Editing an antibody against a bacterial DUF1330 protein

A glutamine at the end of a helix sits where the heavy and light chains of an antibody Fv meet their target, a bacterial DUF1330 domain-containing protein. Every structure here is predicted, and every change in binding is computed from those structures rather than measured.

Target sequence: MPASQPRSEQIAALAKNPPEGDLYMLNLLKFRDRAVYEDGRETDLTGQQAYMIYGAAVQQIIEGFGGGLLFGGAANALVIGDGDLEWDWVGIMRYPSFEAFINMTQSEEYQKIHVHRDAGLEHQVLINCLDLPQSLSALQAATQ

Starting antibody: VH: EVTLKESGPALVKPTQTLTLTCTFSGFSLSTYGVGLGWIRQPPGKALEWLANIWSDDDKYYNPSLKNRLTISKDTSKNQVVLTMTNMDPVDTATYYCARKHGSAFSVWGQGTMVTVSS VL: DIQMTQSPSSLSASVGDRVTITCLASEDIDEYLAWYQQKPGKAPKLLIYAAFILKSGVPSRFSGSGSGTDYTLTISSLQPEDFATYYCQQAKIRSKTFGGGTKVEIK

Predicted starting complex, target first:
């Protein structure tokens, strides 16, 4: 079953051994054709339009916790890989810590706008990535 | 460093209105995801949440007290004000303000004791 | 409104004991739960937020667990400085209800 929500056990596992330092959260998104709200409200919005309501608000909320959007863009073409491109949007969100990420997702302001995310997404993959300087340091040492 | 300090009268007579001010430093209430709440504790009893205010000026009140409570903020002064009308001796308590950032009240003031008696 | 039922209301234990405190919500709170420690004459201190996450500087002998309506604070090896009253609090809905508290007394 494609997922659009974190599972409690995934969050609990991260909490036991939290990532250190900056988090770089890679988002791969597939939007619904039409938005579907859990409360049953009628809407003419596309999935992407509903998600963008959330996206505009969450960027400001993330900044309040010390984070920000590093990259966001429409997925255009599959350059390497088999099958069809199944993603509509790709983004990277930076958070200064695991604590900041969790506090953001637990905040009242985030909870208010989360309904738009759920209405717009068909499914999502969210991957935490390590700090870029750490990766670059390993690569740079190898080329000397 | 984040700090909060409660100020207001130590003694209030029954039926009067209590006004409490929380003065804070080290953060801004204009930052998204930041809120400030009021919690009280009668002597020897449990904590009781009273009200919250957030950066977007949204306000939540304890339902059993909501007709007596008003919360407001002045972000230019780094202050939040709570008023509670029609005070009664059962309202005698220590009153705390606390910053909510994310899921919980992460930093608390020292509290101020308010006694309601004639 | 969500009621938080905390148990036991008090307990006595020896240094080194494993102590367990429970908190029941009247409805699912989706891990929007915090635990606080309060020592006499002091303001409460946050221990655990998001049901599982230790606040920075809190000793690793404290842990949180649970899901849905049932949550637990555990002290794996009780220390003399852990004498205090402990409160849970739900943060899922507008009212931010506290539990009734658990007083932990050291034998």

Antibody residues carry H: or L: for the heavy or light chain, and target residues have no prefix. Numbering is sequential along each chain. Each variant is compared with the baseline, the best design so far.

At the start, that glutamine, Q106, rests against H:S103, L:Y32 and L:A50. Nearby, E108 pairs with L:K96, and K112 with H:D56 and H:D58.

L:A50D reduces predicted binding. The CDR-L2 alanine lies against Q106, and the variant cannot be placed reliably on the target. A charge may be hard to accommodate where a methyl group fits.

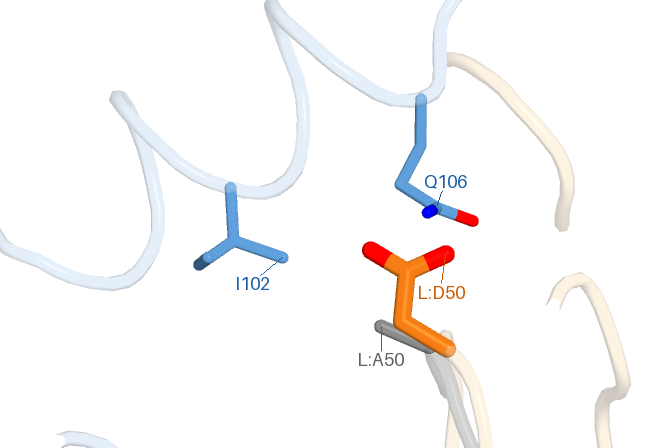
L:A50D overlaid on the baseline pose near I102 and Q106, with the old side chain gray, the new one orange and target residues blue. The close-ups each come from a single predicted structure, whose polar contacts are dashed; only those that persist from model to model count as bonds in the text.

With H:Y32E/L:A50Y, predicted affinity decreases. The CDR-H1 tyrosine hydrogen-bonds to Q60 and leans on Q60 and I61, while the alanine touches Q106. No dependable structure emerges, so the effects of removing one ring and adding another cannot be separated.

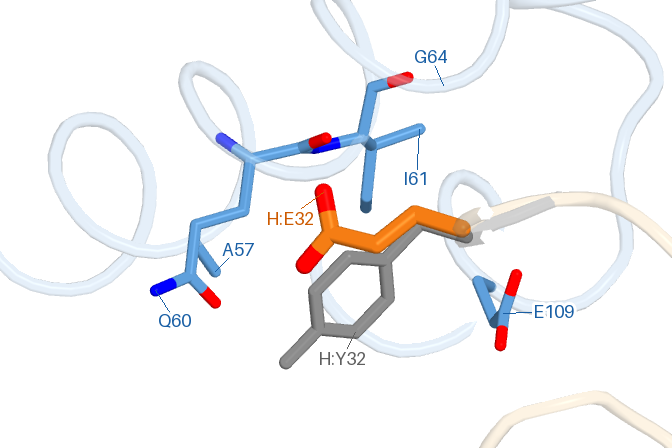
H:Y32E overlaid on the baseline pose near Q60, I61 and E109.

H:H101T/H:G102W/L:A91Y weakens the modelled interaction. In CDR-H3, the histidine rests on F65 and the glycine grazes F65, N103, Q106 and S107; the CDR-L3 alanine skims E108 and Q111. The new arrangement is uncertain, but large rings may crowd these spots.

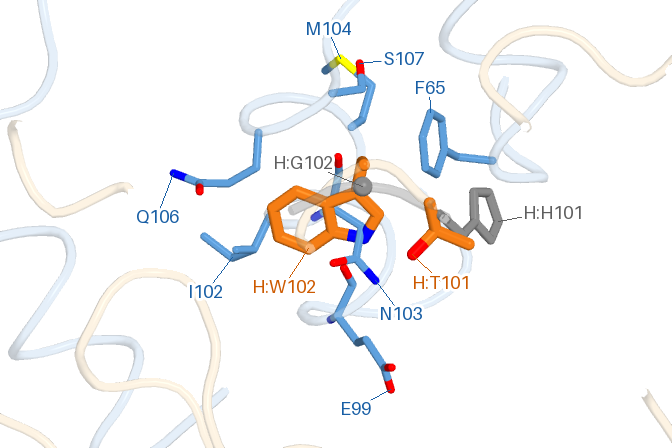
H:H101T/H:G102W overlaid on the baseline pose near F65, N103 and Q106.

L:E31L/L:Y32F improves predicted binding. In CDR-L1, the glutamate's hydrogen bond to S8 gives way to a leucine that packs against S8 and I11 and bonds to Q106 through its backbone. Phenylalanine keeps the ring contacts with Q106 and Q111. Elsewhere, H:D58 settles against K112 and L:A50 loses its packing with Q106. Leucine plausibly suits the nonpolar I11, though the edits arrive together. Both join the baseline.

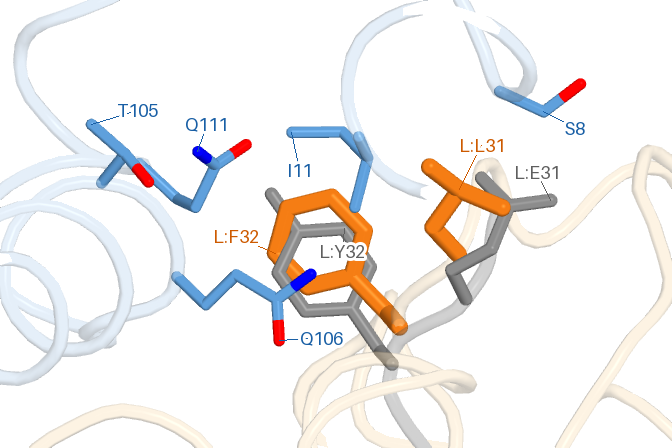
L:E31L/L:Y32F with S8, I11, Q106 and Q111.

Predicted affinity decreases sharply with H:Y32N/H:G33K/H:S103D. The edits replace the ring on Q60 and I61, a glycine that here only brushes F65 and E109, and the serine against Q106. New charges at closely fitted sites may be costly, but there is no trustworthy structure to confirm this.

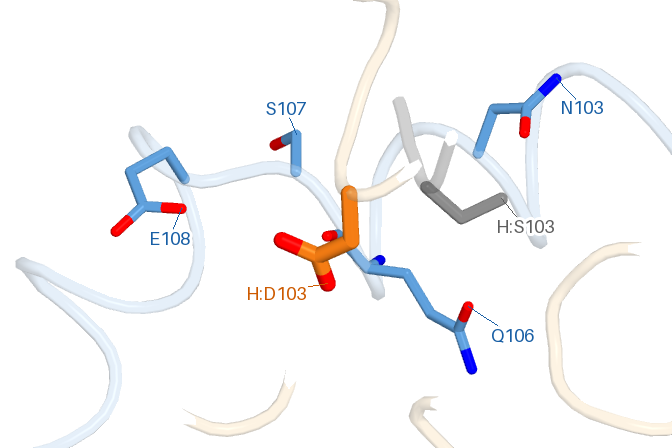
H:S103D overlaid on the baseline pose near Q106 and E108.

H:Y32P reduces predicted binding. Proline cannot reproduce the tyrosine's hydrogen bond to Q60, and it restricts the backbone. The variant's placement is unresolved, so whether either matters on this baseline is unclear.

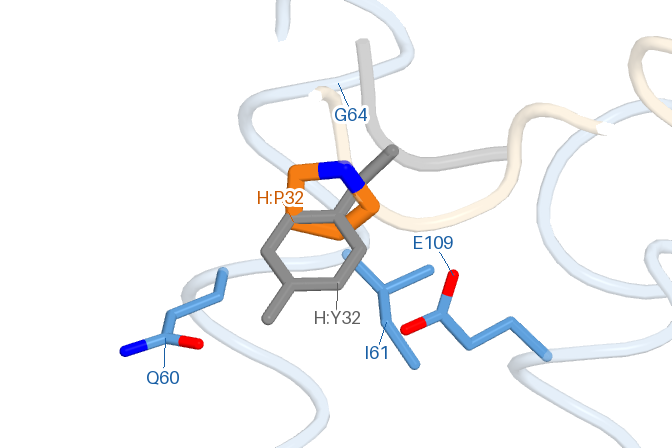
H:Y32P with Q60, I61, G64 and E109.

The modelled interaction gets stronger with H:V34N/L:F52V/L:I53V. In CDR-L2, L:V52 contacts I11 and A12 where phenylalanine covers A12 and A15, and L:V53 keeps A15 and F98 while adding I102. Compact nonpolar side chains may nest better in this hydrophobic patch. H:N34, like the valine it replaces, hardly reaches E109. H:D56 also loses a close like-charge approach to E109, which could help, while H:D58 stops packing against K112. All three edits are carried forward.

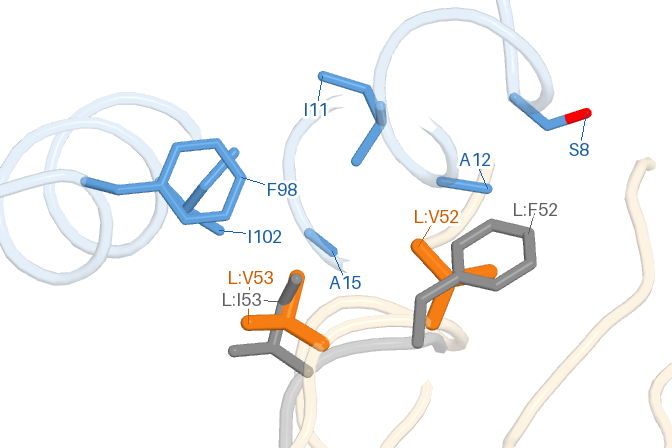
L:F52V/L:I53V with I11, A12, A15, F98 and I102.

H:W54L increases predicted affinity. Both tryptophan and leucine lie against E108 from CDR-H2, but now H:K100 also packs against E108, and H:T31 against G64. The smaller side chain may let neighboring loops settle closer. This becomes the baseline.

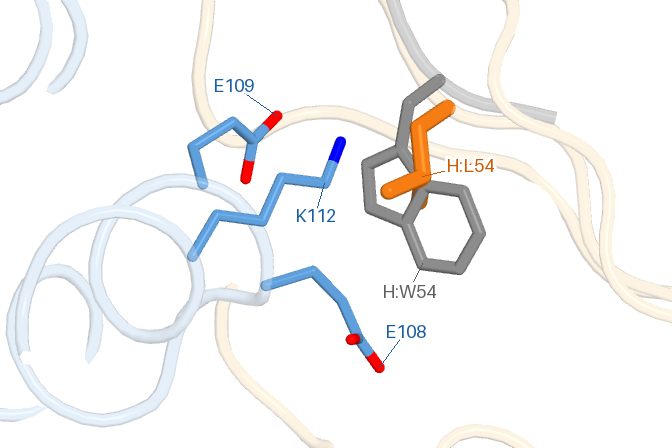
H:W54L with E108, E109 and K112.

L:A50L greatly reduces predicted binding. Alanine again touches Q106 in this baseline, and leucine yields no reliable complex. Since aspartate also loses ground here, limited room is a likelier explanation than charge alone.

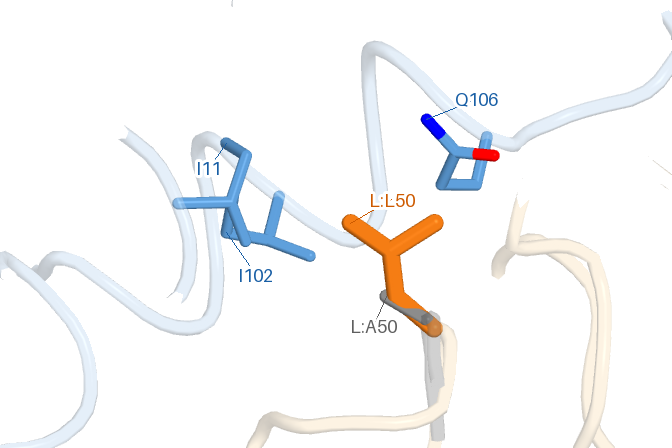
L:A50L with I11, I102 and Q106.

With H:S103Y, the modelled interaction gets much weaker. The CDR-H3 serine by now both touches Q106 and hydrogen-bonds to it. Tyrosine keeps the contact but loses the bond, probably because its hydroxyl sits much farther from the backbone.

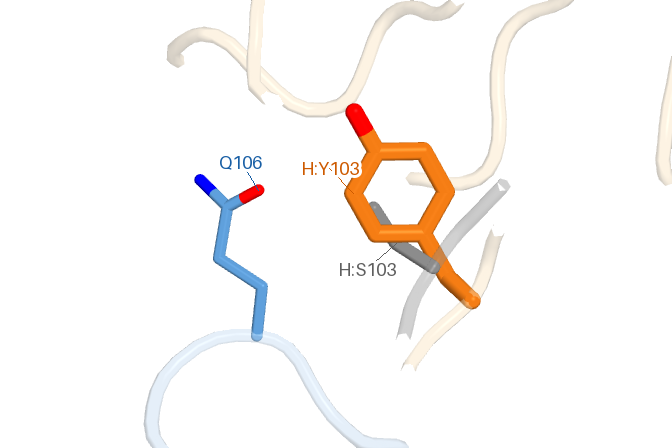
H:S103Y with Q106.

L:F32Y leaves predicted binding essentially unchanged. Either ring lies against Q106 and Q111. Tyrosine adds a hydrogen bond to the T105 backbone, and the L:A91 backbone gains one to Q111, but such bonds may only repay the cost of displacing water. This reversal suggests that L:E31L drives the earlier CDR-L1 gain. The baseline keeps phenylalanine.

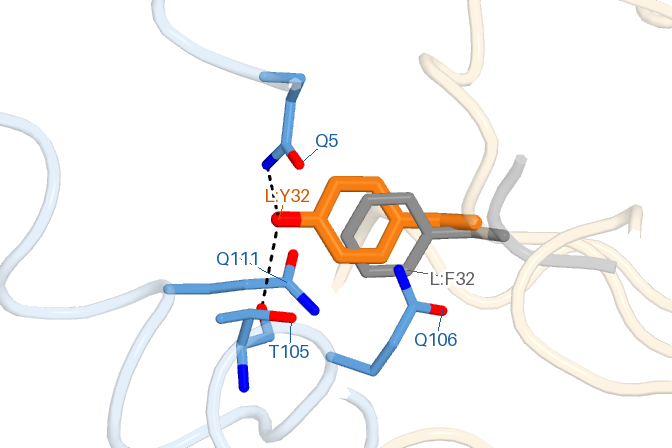
L:F32Y with T105, Q106 and Q111.

H:S103R/L:F32W decreases predicted affinity steeply. Both original residues contact Q106, the serine with a hydrogen bond, and both replacements are larger. Crowding around the glutamine is a reasonable guess, although the model finds no convincing placement.

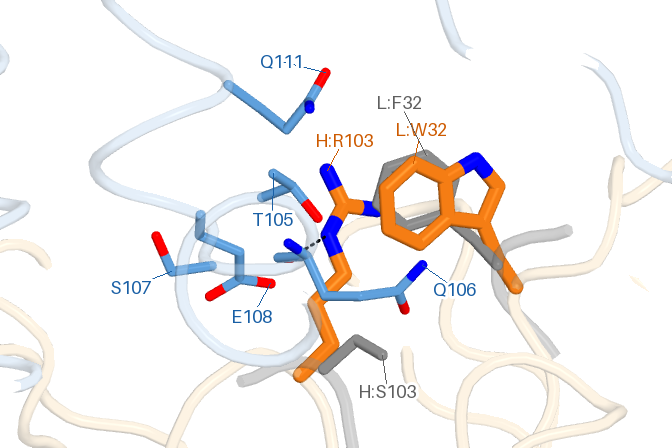
H:S103R/L:F32W with Q106, E108 and Q111.

Predicted binding is improved by H:H101R. Arginine preserves the histidine's contact with F65, extends to N103 and hydrogen-bonds to the G64 backbone. Its length and donor-rich tip seem suited to reaching that carbonyl. The L:L31 backbone bond to Q106 returns, while packing is lost between H:K100 and E108 and between L:A50 and Q106. The arginine enters the baseline.

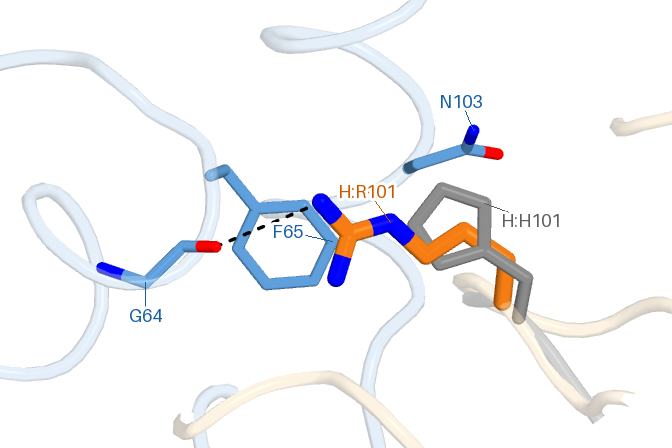
H:H101R with G64, F65 and N103.

H:G33R makes the modelled interaction far weaker. The glycine's backbone hydrogen bond to E109 is exchanged for arginine contacts with G64 and F65. Meanwhile H:T31 leaves G64, and the bonds from H:Y32 to Q60 and from H:R101 to G64 disappear. The added side chain apparently displaces its neighbors.

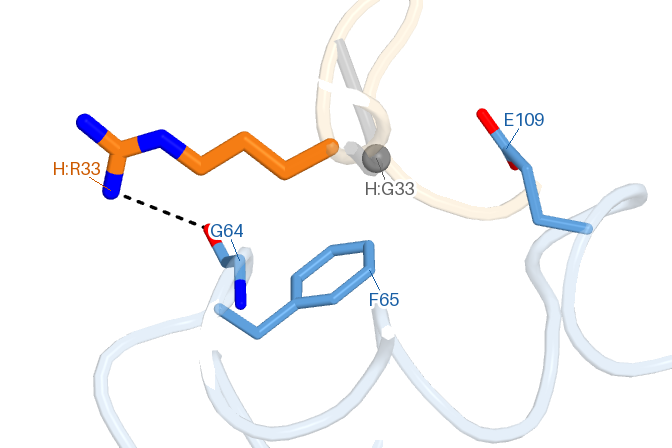
H:G33R with G64, F65 and E109.

Predicted affinity stays about the same with H:A104S/L:K92R/L:R94S. Neither alanine nor serine at H:104 holds a lasting contact. L:R92 gains only a glancing touch on Q111, and L:S94 gives up equally faint ones on E108 and K112. These positions appear peripheral, and the edits are not kept.

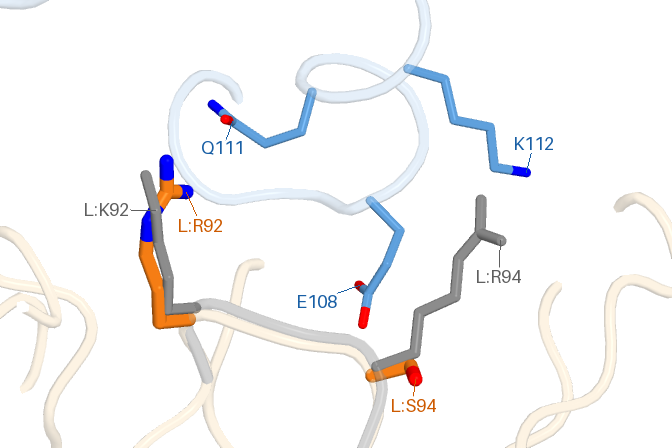
L:K92R/L:R94S with E108, Q111 and K112.

H:Y32F/H:K100R/H:S103K reduces predicted binding by a wide margin. Phenylalanine stays on Q60 but loses the hydrogen bond and the I61 contact. H:R100 touches E108 without the original lysine's salt bridge. H:K103 forms a bridge to E108 instead, but neither it nor the L:L31 backbone now bonds to Q106. The new charge pair seems unable to offset these losses, though no single edit can be blamed.

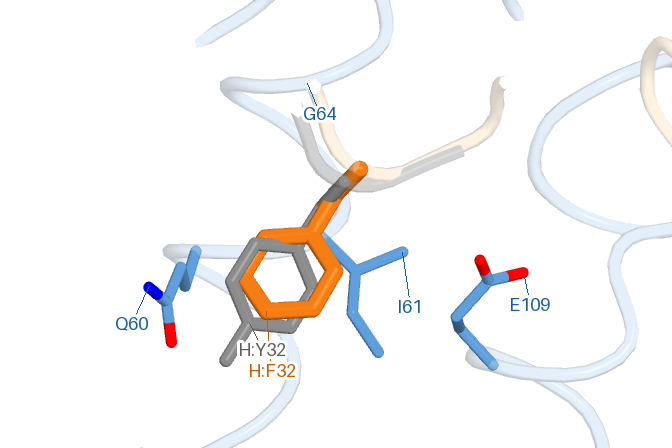
H:Y32F with Q60, I61, G64 and E109.

On the current baseline, H:Y32P leaves predicted binding about unchanged. Proline touches Q60 but lacks the tyrosine's hydrogen bond and I61 contact. The contacts do not explain why the same edit is tolerated now; the edits adopted in between may make this site less important. Tyrosine stays.

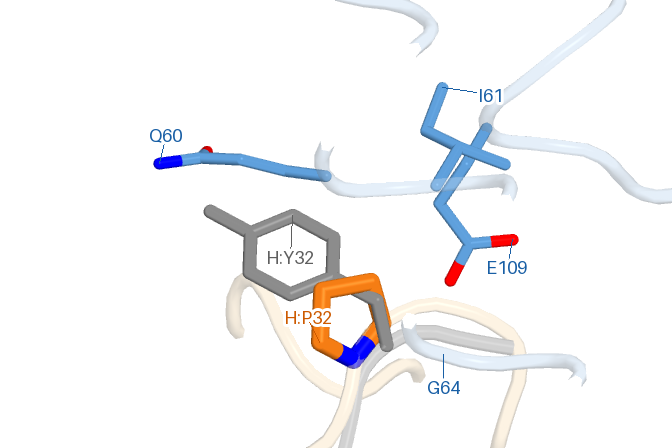
H:Y32P beside Q60, I61, G64 and E109.

The best design combines H:V34N/H:W54L/H:H101R with L:E31L/L:Y32F/L:F52V/L:I53V. Its predicted binding is greatly improved over the start, and its interface is modelled with moderate confidence.

Final antibody: VH: EVTLKESGPALVKPTQTLTLTCTFSGFSLSTYGNGLGWIRQPPGKALEWLANILSDDDKYYNPSLKNRLTISKDTSKNQVVLTMTNMDPVDTATYYCARKRGSAFSVWGQGTMVTVSS VL: DIQMTQSPSSLSASVGDRVTITCLASEDIDLFLAWYQQKPGKAPKLLIYAAVVLKSGVPSRFSGSGSGTDYTLTISSLQPEDFATYYCQQAKIRSKTFGGGTKVEIK

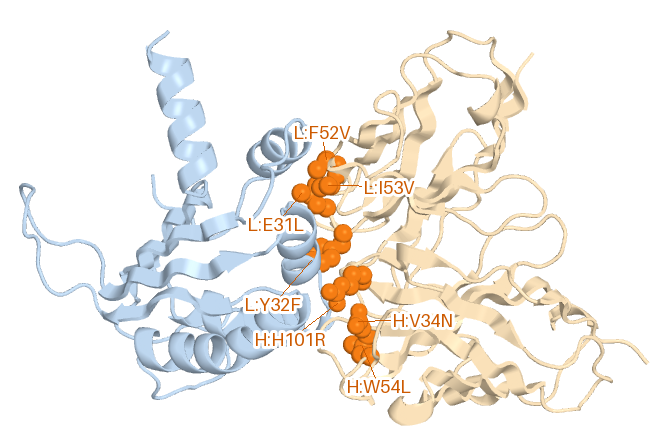
The final complex, with the target pale blue, the antibody pale orange and side chains that differ from the start as orange spheres.

Against this target, the predictions favor a close fit around Q106: a small hydrogen-bonding serine at H:103, a small alanine at L:50, and phenylalanine or tyrosine at L:32. On the hydrophobic patch of I11, A12, A15, F98 and I102, they favor modest aliphatic side chains, with leucine at L:31 and valines at L:52 and L:53, although the valines are tested only within a group. In the heavy chain, leucine is preferred to tryptophan at H:54, and arginine at H:101 supplies the reach to bond to G64 while lying against F65.

Complementary charges complete the modelled interface, with H:K100 and L:K96 on E108, H:D56 and H:D58 on K112, and L:K55 on E99, though none is tested alone. Tyrosine at H:32 bonds to Q60, but its value depends on the rest of the design. The predictions argue against larger or charged side chains at L:50 and H:103, and against long basic ones in place of H:G33, whose backbone bonds to E109.